Target: N-terminal amino-acid N(alpha)-acetyltransferase NatA, from Eukaryota

Target sequence: MNIRNARPEDLMNMQHCNLLCLPENYQMKYYFYHGLSWPQLSYIAEDENGKIVGYVLAKMEEDPDDVPHGHITSLAVKRSHRRLGLAQKLMDQASRAMIENFNAKYVSLHVRKRCPSTMQMGRMPMP

Starting binder, a nanobody: QVQLQESGGGLVQPGGSLRLSCAASGLTVSTYDGSWYRQAPGKERELVATTYPKSDFIQYADSVKGRFTISRDNAKNTVSLQMNSLKPEDTAVYYCNLWGIKGDRLLDYWGQGTQVTVSS

Predicted structure:
């Protein structure tokens, strides 16, 4: 099991992984928006065969009335690989990258929408 | 209220040049994917070029590579398309598109289009 930064060629496979994990799917524009604009904030988990078994997409949120903060827009782990702590490891990696690259003060996650298996976090303080 | 205003279209001879501009109000282009699409009569709308926020990566349709250049100017809040070596096949209505995400909301804005005609 390996966690690494997502590359442009992984973005299509993230969409496929989302189809297998969640009932909703997003246009390729969605994956490119995150992966090309904030390449430091997207991560994948891959098995020993190099197959994507989970991912996180994150961005920095521009809100003039708030401090710099990150937003985890999508987090998915294949059912076959759940309960291994992968979701937490992916979130931790993205959050660390938000601090190191963008001076993020907190991370938000959307929990009530189109991804019922996405973890609910609200605001999460930075370490 | 968000508005996208295209300008720079017109009639030009083959081999000529035009520069299209998309001026945005009610939003800040720096956080949106900026694209130009075109639609010729009787054909489906096709992507011409896309630029991304905070990235040097640019997509072009194969038919325009080397002839067209998309650019963004965050200070002027515009996305532009420089079209050189124009051919009759480039005749179409050209549309500006801004696509982005605020929080979890998908935002997809379109201009009204500007006509480009390449003819002798």
């Amino acid at each position: 099991m390996n966690i690494r930064n997502a590359r442009p060629e992984d973005l299509m496979n993230m969409q496929h992984c989302n189809l297998l994990c969640l009932p909703e799917n997003y246009q390729m524009k969605y994956y490119f928006y995150h992966g090309l604009s904030w390449p430091q904030l997207s991560y994948i988990a891959e098995d020993e065969n190099g197959k994507i078994v989970g991912y996180v997409l994150a961005k920095m949120e521009e809100d003039p009335d708030d401090v710099p903060h990150g937003h985890i827009t999508s987090l998915a782990v294949k059912r076959s690989h759940r309960r291994l702590g992968l979701a937490q490891k992916l979130m931790d990696q993205a959050s660390r990258a938000m601090i190191e690259n963008f001076n993020a003060k907190y991370v938000s996650l959307h929990v009530r929408k189109r991804c019922p298996s996405t973890m609910q976090m609200g605001r999460m303080p930075m370490p | 209220q968000v508005q996208l205003q295209e300008s720079g279209g017109g009639l030009v001879q083959p081999g000529g040049s035009l520069r299209l501009s998309c001026a945005a109000s009610g939003l800040t282009v720096s956080t949106y994917d900026g694209s130009w699409y075109r639609q010729a009569p009787g054909k489906e709308r096709e992507l011409v070029a896309t630029t991304y926020p905070k990235s040097d990566f640019i997509q072009y349709a194969d038919s325009v590579k080397g002839r067209f250049t998309i650019s963004r100017d965050n200070a002027k809040n515009t996305v532009s398309l420089q079209m050189n070596s124009l051919k009759p096949e480039d005749t179409a209505v050209y549309y500006c598109n801004l696509w982005g995400i605020k929080g979890d909301r998908l935002l997809d804005y379109w201009g009204q289009g500007t006509q480009v005609t390449v003819s002798s």

Every structure and every verdict on binding here is computed; none comes from an experiment. Residues are numbered sequentially along each chain shown.

### Trial 1: D33A/G100T/L106I

Q: Would D33A/G100T/L106I, one substitution in CDR1 and two in CDR3, be predicted to hurt how this binder sticks to the target?

A: No, it should help, actually: the variant is predicted to bind better than the starting design. Binder Asp33 only grazes target Lys29 and Tyr33, and Ala33 still grazes Tyr33. Gly100 has no side chain to offer, whereas Thr100 hydrogen-bonds to target Tyr33. Residue 106 moves from target Tyr30 to Tyr26 and Lys29. The pose also shifts, bringing binder Tyr52 against Tyr33 but costing Ile101 and Gly103 their backbone hydrogen bonds. The new polar contact at Thr100 plausibly contributes, though the three changes are not separated. All three carry forward.

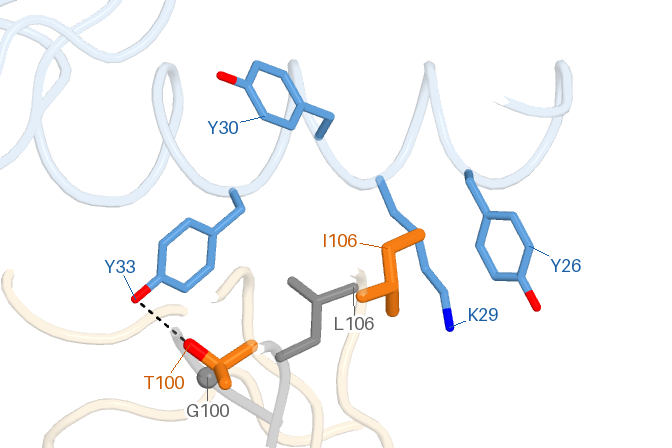
Close-up of L106I and G100T beside target Tyr26, Lys29, Tyr30 and Tyr33, with the old side chains gray, the new ones orange and the target's residues blue. Only one of the repeated predictions is pictured each time, with dashes for its possible hydrogen bonds; some don't hold up in repeat predictions, and the text doesn't count them.

### Trial 2: P53T/Q59Y/I101F

Q: How should the P53T/Q59Y/I101F variant be ranked against the running best in predicted binding to the target?

A: Below the running best. In CDR2, Pro53 lies against target Tyr33 and Ser37 and makes a backbone hydrogen bond to Ser37; Thr53 keeps no lasting contact. Tyr59 reaches target Met12. In CDR3, Phe101 trades Ile101's contact with His34 for one with Lys29, keeping Tyr30 and Tyr33. The pose shifts, and Thr31 loses its backbone hydrogen bond to Tyr33. Losing the Pro53 contacts may explain the drop, but the three substitutions arrive together. None is kept.

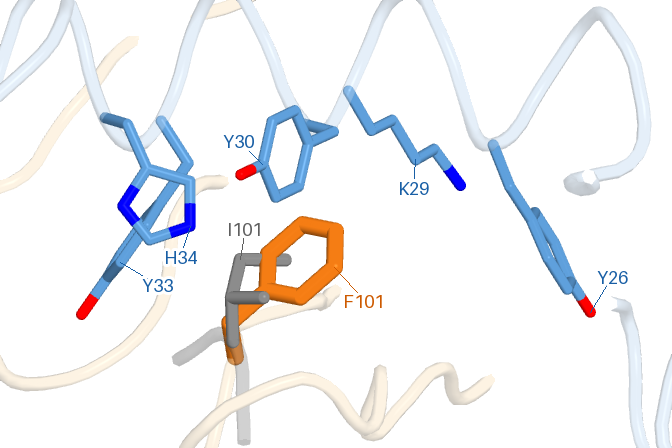
Close-up of I101F with target Tyr26, Lys29, Tyr30, Tyr33 and His34.

### Trial 3: Y52V/I106Y

Q: I'm curious, and would appreciate your insight, about whether Y52V/I106Y is predicted to leave the target bound more firmly than the running best does.

A: No, far less firmly. In the running best, CDR2 residue Tyr52 sits against target Phe32, Tyr33 and Leu36, while CDR3 residue Ile106 touches Tyr26 and Lys29. The variant yields no dependable modelled pose, so its new contacts can't be read. One inference is that Val52, smaller and without a ring, cannot fill Tyr52's place among these residues. The part played by I106Y is unknown. Tyr52 and Ile106 stay.

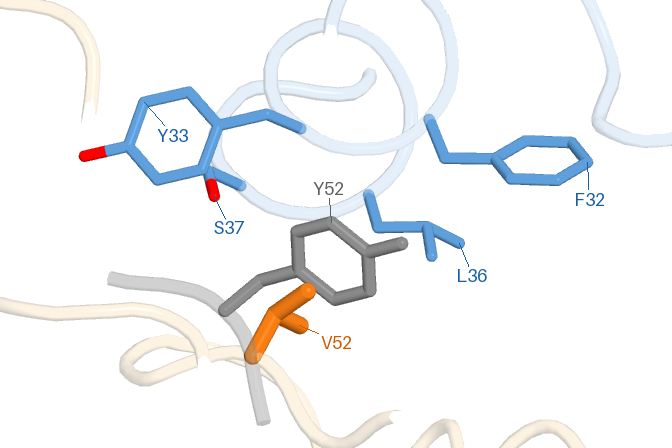
Close-up of Y52V with target Phe32, Tyr33, Leu36 and Ser37.

### Trial 4: Y52F/S55A

Q: Classify the predicted effect of Y52F/S55A, both in CDR2, on binding to the target as increased, decreased, or unchanged.

A: Decreased, and by a large margin. Phe52 touches the same three target residues as Tyr52: Phe32, Tyr33 and Leu36. The clearer change is at 55, where Ser's side chain hydrogen-bonds to the backbone of target Leu36 and lies against Ser37. Ala55 has no hydroxyl and holds neither contact. That lost polar contact is a likely part of the cause, but Y52F may matter too. Backbone hydrogen bonds from Thr31 and Pro53 also disappear. The running best is unchanged.

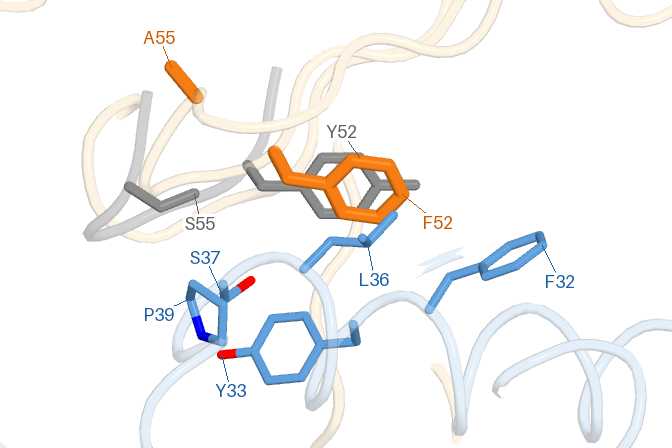
Close-up of Y52F and S55A with target Phe32, Tyr33, Leu36, Ser37 and Pro39.

### Trial 5: V29I/I101F

Q: Would V29I/I101F, in CDR1 and CDR3, be predicted to hurt how this binder sticks to the target?

A: No, it should help: predicted binding is better than the running best's. Residue 29 has no lasting target contact before or after. At 101, Phe keeps Ile's neighbors, target Tyr30, Tyr33 and His34, and adds Lys29, while Ile106 lets go of Lys29. A larger aromatic side chain among the target's tyrosines is a reasonable explanation, though V29I is not tested apart. I101F also appears in the weaker variant of trial 2, so its company matters. Both substitutions carry forward.

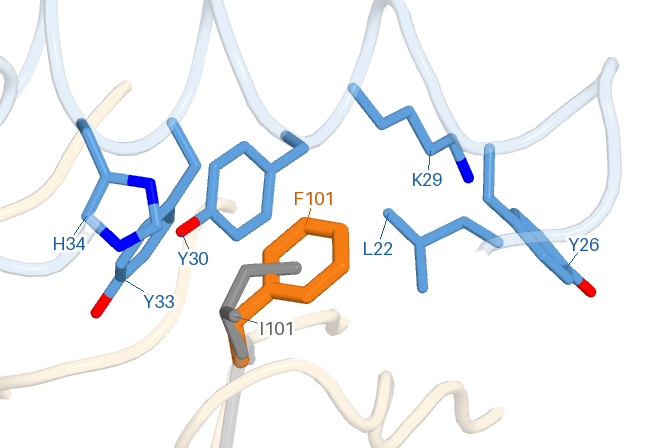
Close-up of I101F with target Leu22, Tyr26, Lys29, Tyr30, Tyr33 and His34.

### Trial 6: F101Y/D108E

Q: How should the F101Y/D108E variant, changed twice in CDR3, be ranked against the running best in predicted binding to the target?

A: About level with it. Tyr101 keeps all of Phe101's neighbors and adds a side-chain hydrogen bond to the backbone of target Tyr30. Glu108 gives up Asp108's hydrogen bond to target Tyr26 and forms a salt bridge with Lys29 instead. The negative charge survives at 108, which may be why the exchange costs little. Phe101 and Asp108 remain in the running best.

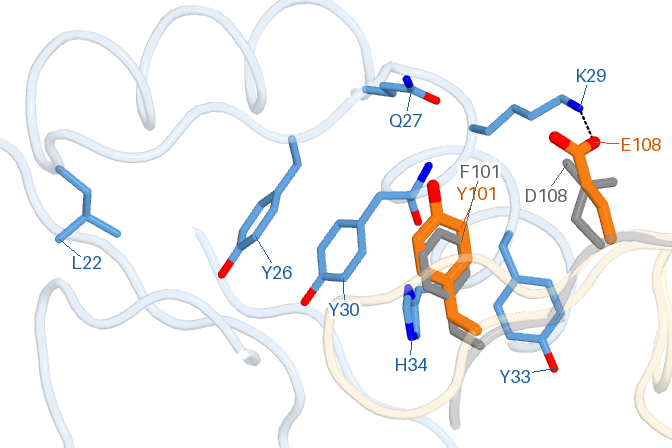
Close-up of F101Y and D108E with target Leu22, Tyr26, Gln27, Lys29, Tyr30, Tyr33 and His34.

### Trial 7: T100N/D108N

Q: I'm curious, and would appreciate your insight, about whether T100N/D108N, again in CDR3, is predicted to leave the target bound more firmly than the running best does.

A: No, about as firmly. Asn100 does what Thr100 does, hydrogen-bonding to target Tyr33 and resting against it. Asn108 loses the hydrogen bond to Tyr26 and merely brushes Tyr26 and Lys29. Both new side chains are polar, which suits position 100 well; at 108, the lost bond has no clear predicted cost in this pairing. Thr100 and Asp108 stay.

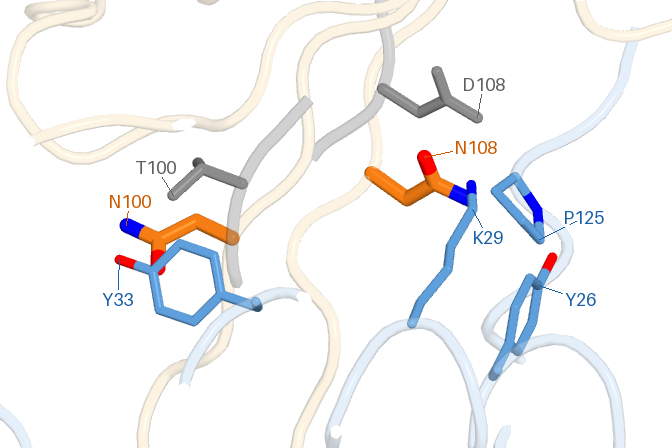
Close-up of T100N and D108N with target Tyr26, Lys29, Tyr33 and Pro125.

### Trial 8: F101M/D104R

Q: Classify the predicted effect of F101M/D104R, both in CDR3, on binding to the target as increased, decreased, or unchanged.

A: Unchanged, or nearly so. Met101 still covers target Tyr30, Tyr33 and His34 but leaves Lys29. Asp104 has a salt bridge with target Arg112; Arg104 sits near that same positive charge, yet finds a salt bridge with Glu24 and a place against Tyr26. One opposite-charge pairing replacing another may balance the account. The running best keeps Phe101 and Asp104.

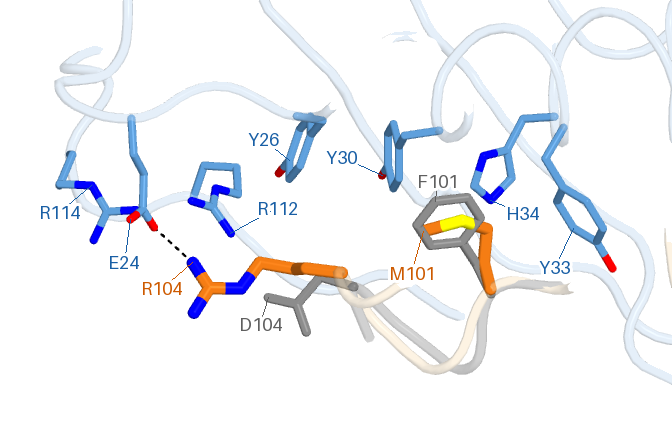
Close-up of F101M and D104R with target Glu24, Tyr26, Tyr30, Tyr33, His34, Arg112 and Arg114.

### Trial 9: Y52F/S55D/D108E

Q: Would Y52F/S55D/D108E, two substitutions in CDR2 and one in CDR3, be predicted to hurt how this binder sticks to the target?

A: Yes, it's predicted to hurt badly. The model offers no trustworthy pose, so only the old contacts can be described: Tyr52 against target Phe32, Tyr33 and Leu36; Ser55 bonded to the Leu36 backbone and touching Ser37 and Pro39; Asp108 hydrogen-bonded to Tyr26. Asp55 places a charge where a small neutral side chain sat, a possible cause that this trio cannot isolate. Nothing carries forward.

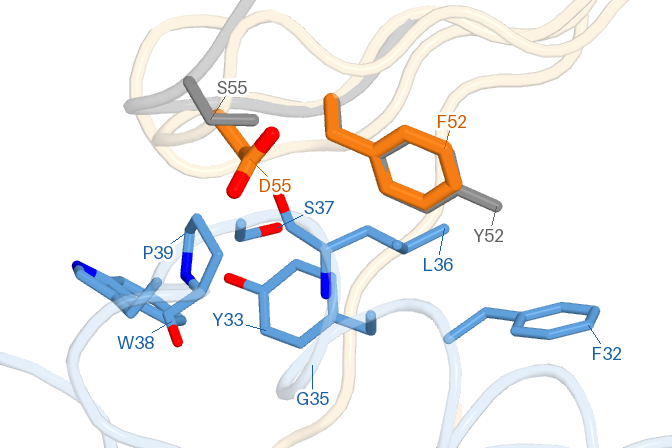
Close-up of Y52F and S55D, with the variant laid onto the earlier design's pose, near target Phe32, Tyr33, Gly35, Leu36, Ser37, Trp38 and Pro39.

### Trial 10: Y52W/D108E

Q: How should the Y52W/D108E variant, changed in CDR2 and CDR3, be ranked against the running best in predicted binding to the target?

A: Below it. Trp52 touches the same target residues as Tyr52, and Glu108 swaps the Tyr26 hydrogen bond for a salt bridge with Lys29. Phe101 and Asp104 even gain contacts with Tyr26, so the contact list doesn't explain the loss. D108E was about neutral beside F101Y, which turns suspicion toward the bulkier Trp52, without proving it. Tyr52 stays.

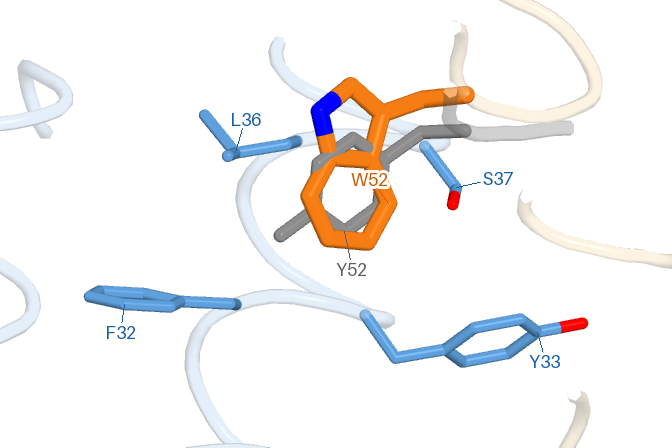
Close-up of Y52W with target Phe32, Tyr33, Leu36 and Ser37.

### Trial 11: K54S/S55V

Q: I'm curious, and would appreciate your insight, about whether K54S/S55V, side by side in CDR2, is predicted to leave the target bound more firmly than the running best does.

A: No, less firmly. Lys54 lies against target Trp38 and forms a salt bridge with Glu62; Ser54 only skims Ser37. Val55 cannot replace Ser55's hydrogen bond to the Leu36 backbone, and it holds no lasting contact. Lost charge pairing and lost polarity both fit the result, but their shares are unknown. Lys54 and Ser55 stay.

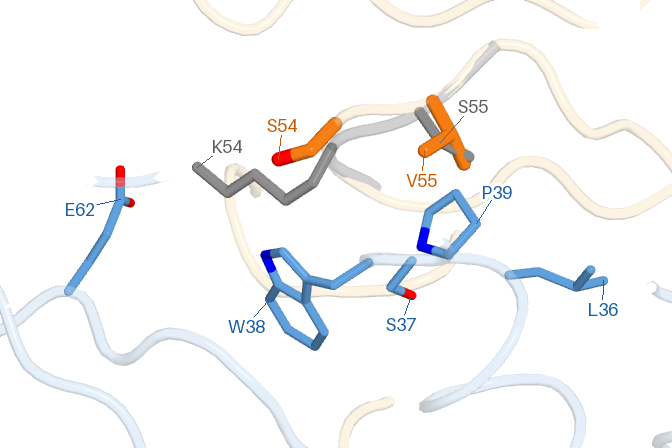
Close-up of K54S and S55V with target Leu36, Ser37, Trp38, Pro39 and Glu62.

### Trial 12: T31D/K54F

Q: Classify the predicted effect of T31D/K54F, in CDR1 and CDR2, on binding to the target as increased, decreased, or unchanged.

A: Increased. Asp31 keeps the backbone hydrogen bond to target Tyr33 but leaves Glu62. Phe54 gives up Lys54's salt bridge with Glu62, yet rests against Ser37, Trp38 and Glu62. Aromatic contact with Trp38 may more than repay the lost charge pairing, though T31D is not separated from it. Elsewhere, Arg45 reaches Met126 and Gln59 reaches Leu36. Both substitutions join the running best.

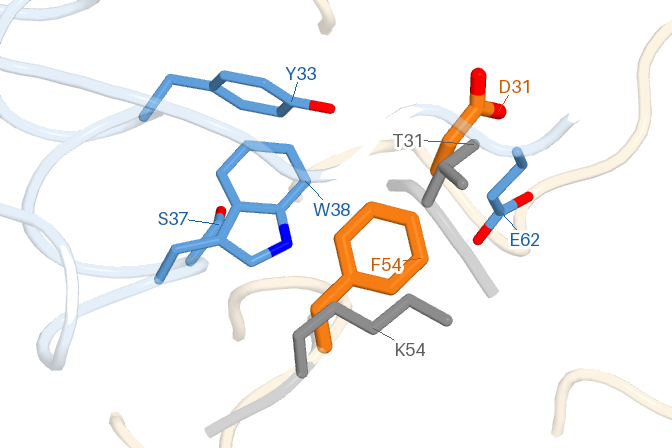
Close-up of K54F and T31D with target Tyr33, Ser37, Trp38 and Glu62.

### Trial 13: Y52F/F54M/G103N

Q: Would Y52F/F54M/G103N, two substitutions in CDR2 and one in CDR3, be predicted to hurt how this binder sticks to the target?

A: Yes, it's predicted to hurt a great deal. Phe52 keeps target Phe32 and Leu36 but loses Tyr33. Met54 retains only Ser37, leaving Trp38 and Glu62. Residue 103 contributes little either way. The pose shifts, and Asp31's backbone hydrogen bond goes. Replacing aromatic Phe54 with Met may weaken the hold on Trp38, but the blame can't be divided. The running best stands.

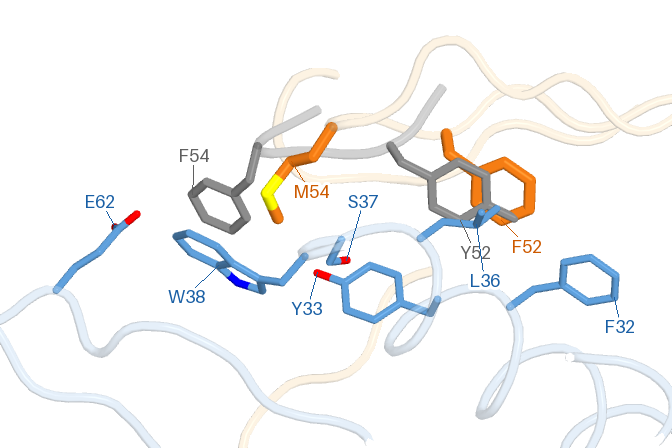
Close-up of Y52F and F54M with target Phe32, Tyr33, Leu36, Ser37, Trp38 and Glu62.

### Trial 14: Y52D/S55P/D104S

Q: How should the Y52D/S55P/D104S variant, changed twice in CDR2 and once in CDR3, be ranked against the running best in predicted binding to the target?

A: Far below it. No reliable pose emerges, so the new contacts are unknown. At stake are Tyr52's contacts with target Phe32, Tyr33 and Leu36, Ser55's hydrogen bond to the Leu36 backbone, and Asp104's salt bridge with Arg112. A charged Asp52 probably suits that largely hydrophobic, aromatic surroundings poorly, but any of the three could contribute. All are dropped.

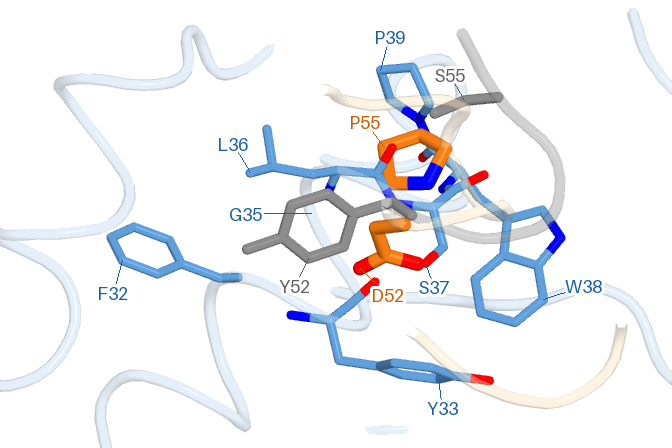
Close-up of S55P and Y52D, with the variant laid onto the earlier design's pose, near target Phe32, Tyr33, Gly35, Leu36, Ser37, Trp38 and Pro39.

### Trial 15: D104S/D108F

Q: I'm curious, and would appreciate your insight, about whether D104S/D108F, both in CDR3, is predicted to leave the target bound more firmly than the running best does.

A: No, far less firmly. Asp104 pairs with target Arg112, and Asp108 pairs with Lys29 while hydrogen-bonding to Tyr26. Ser104 just grazes Lys29, and Phe108 lands on Phe32 in a different pose altogether. Removing two negative charges that face positive target residues is a plausible cause, shared between the two changes. Neither is kept.

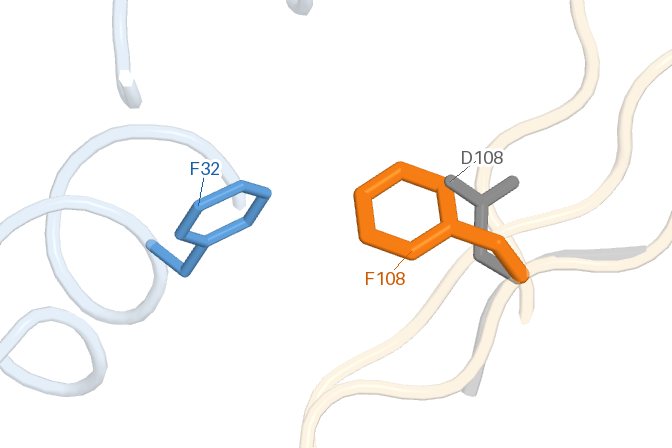
Close-up of D108F with target Phe32, with the old binder laid onto the new pose.

### The overall best

The best design is the one from trial 12, carrying V29I/T31D/D33A/K54F/G100T/I101F/L106I. It is predicted to bind far better than the starting design.

Final design: QVQLQESGGGLVQPGGSLRLSCAASGLTISDYAGSWYRQAPGKERELVATTYPFSDFIQYADSVKGRFTISRDNAKNTVSLQMNSLKPEDTAVYYCNLWTFKGDRILDYWGQGTQVTVSS

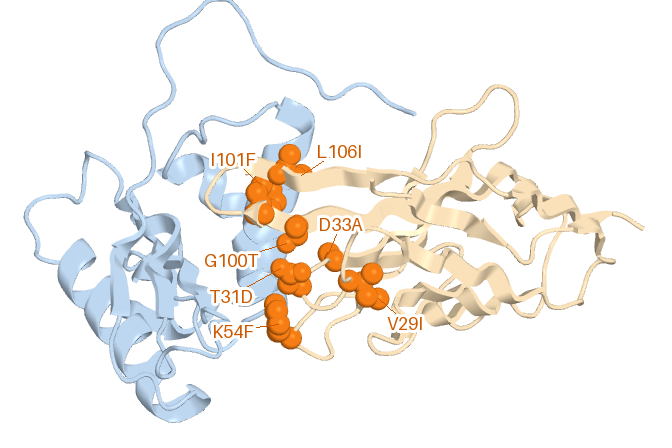
The whole final complex, with the target pale blue, the binder pale orange and the side chains that differ from the start shown as orange spheres.

### What this target wants from a binder

The predictions favor a CDR2 that keeps Tyr52 against target Phe32, Tyr33 and Leu36. Val, Phe, Trp and Asp all accompany weaker variants, though never alone. They also favor Ser55, small and able to hydrogen-bond to the Leu36 backbone; Ala, Asp, Val and Pro all coincide with losses, again in company. At 54, an aromatic Phe facing Trp38 looks best, with Lys a workable earlier choice. Pro53 is worth keeping, on thinner evidence.

In CDR3, position 101 wants a sizeable side chain among Tyr30, Tyr33 and His34: Phe serves well, and Tyr and Met come out about level in their pairings. Position 100 suits a small polar residue, Thr or Asn, that can bond to Tyr33. Asp104 and Asp108 face Arg112 and Lys29. Some swaps there are tolerated, including D104R, which finds another partner, but losing both acids at once is best avoided.

The broader lesson is that keeping the same neighbors doesn't guarantee the same predicted binding, as Y52W/D108E shows. Since most substitutions were tried together, single changes at 52, 54 and 55 would be the most informative next test.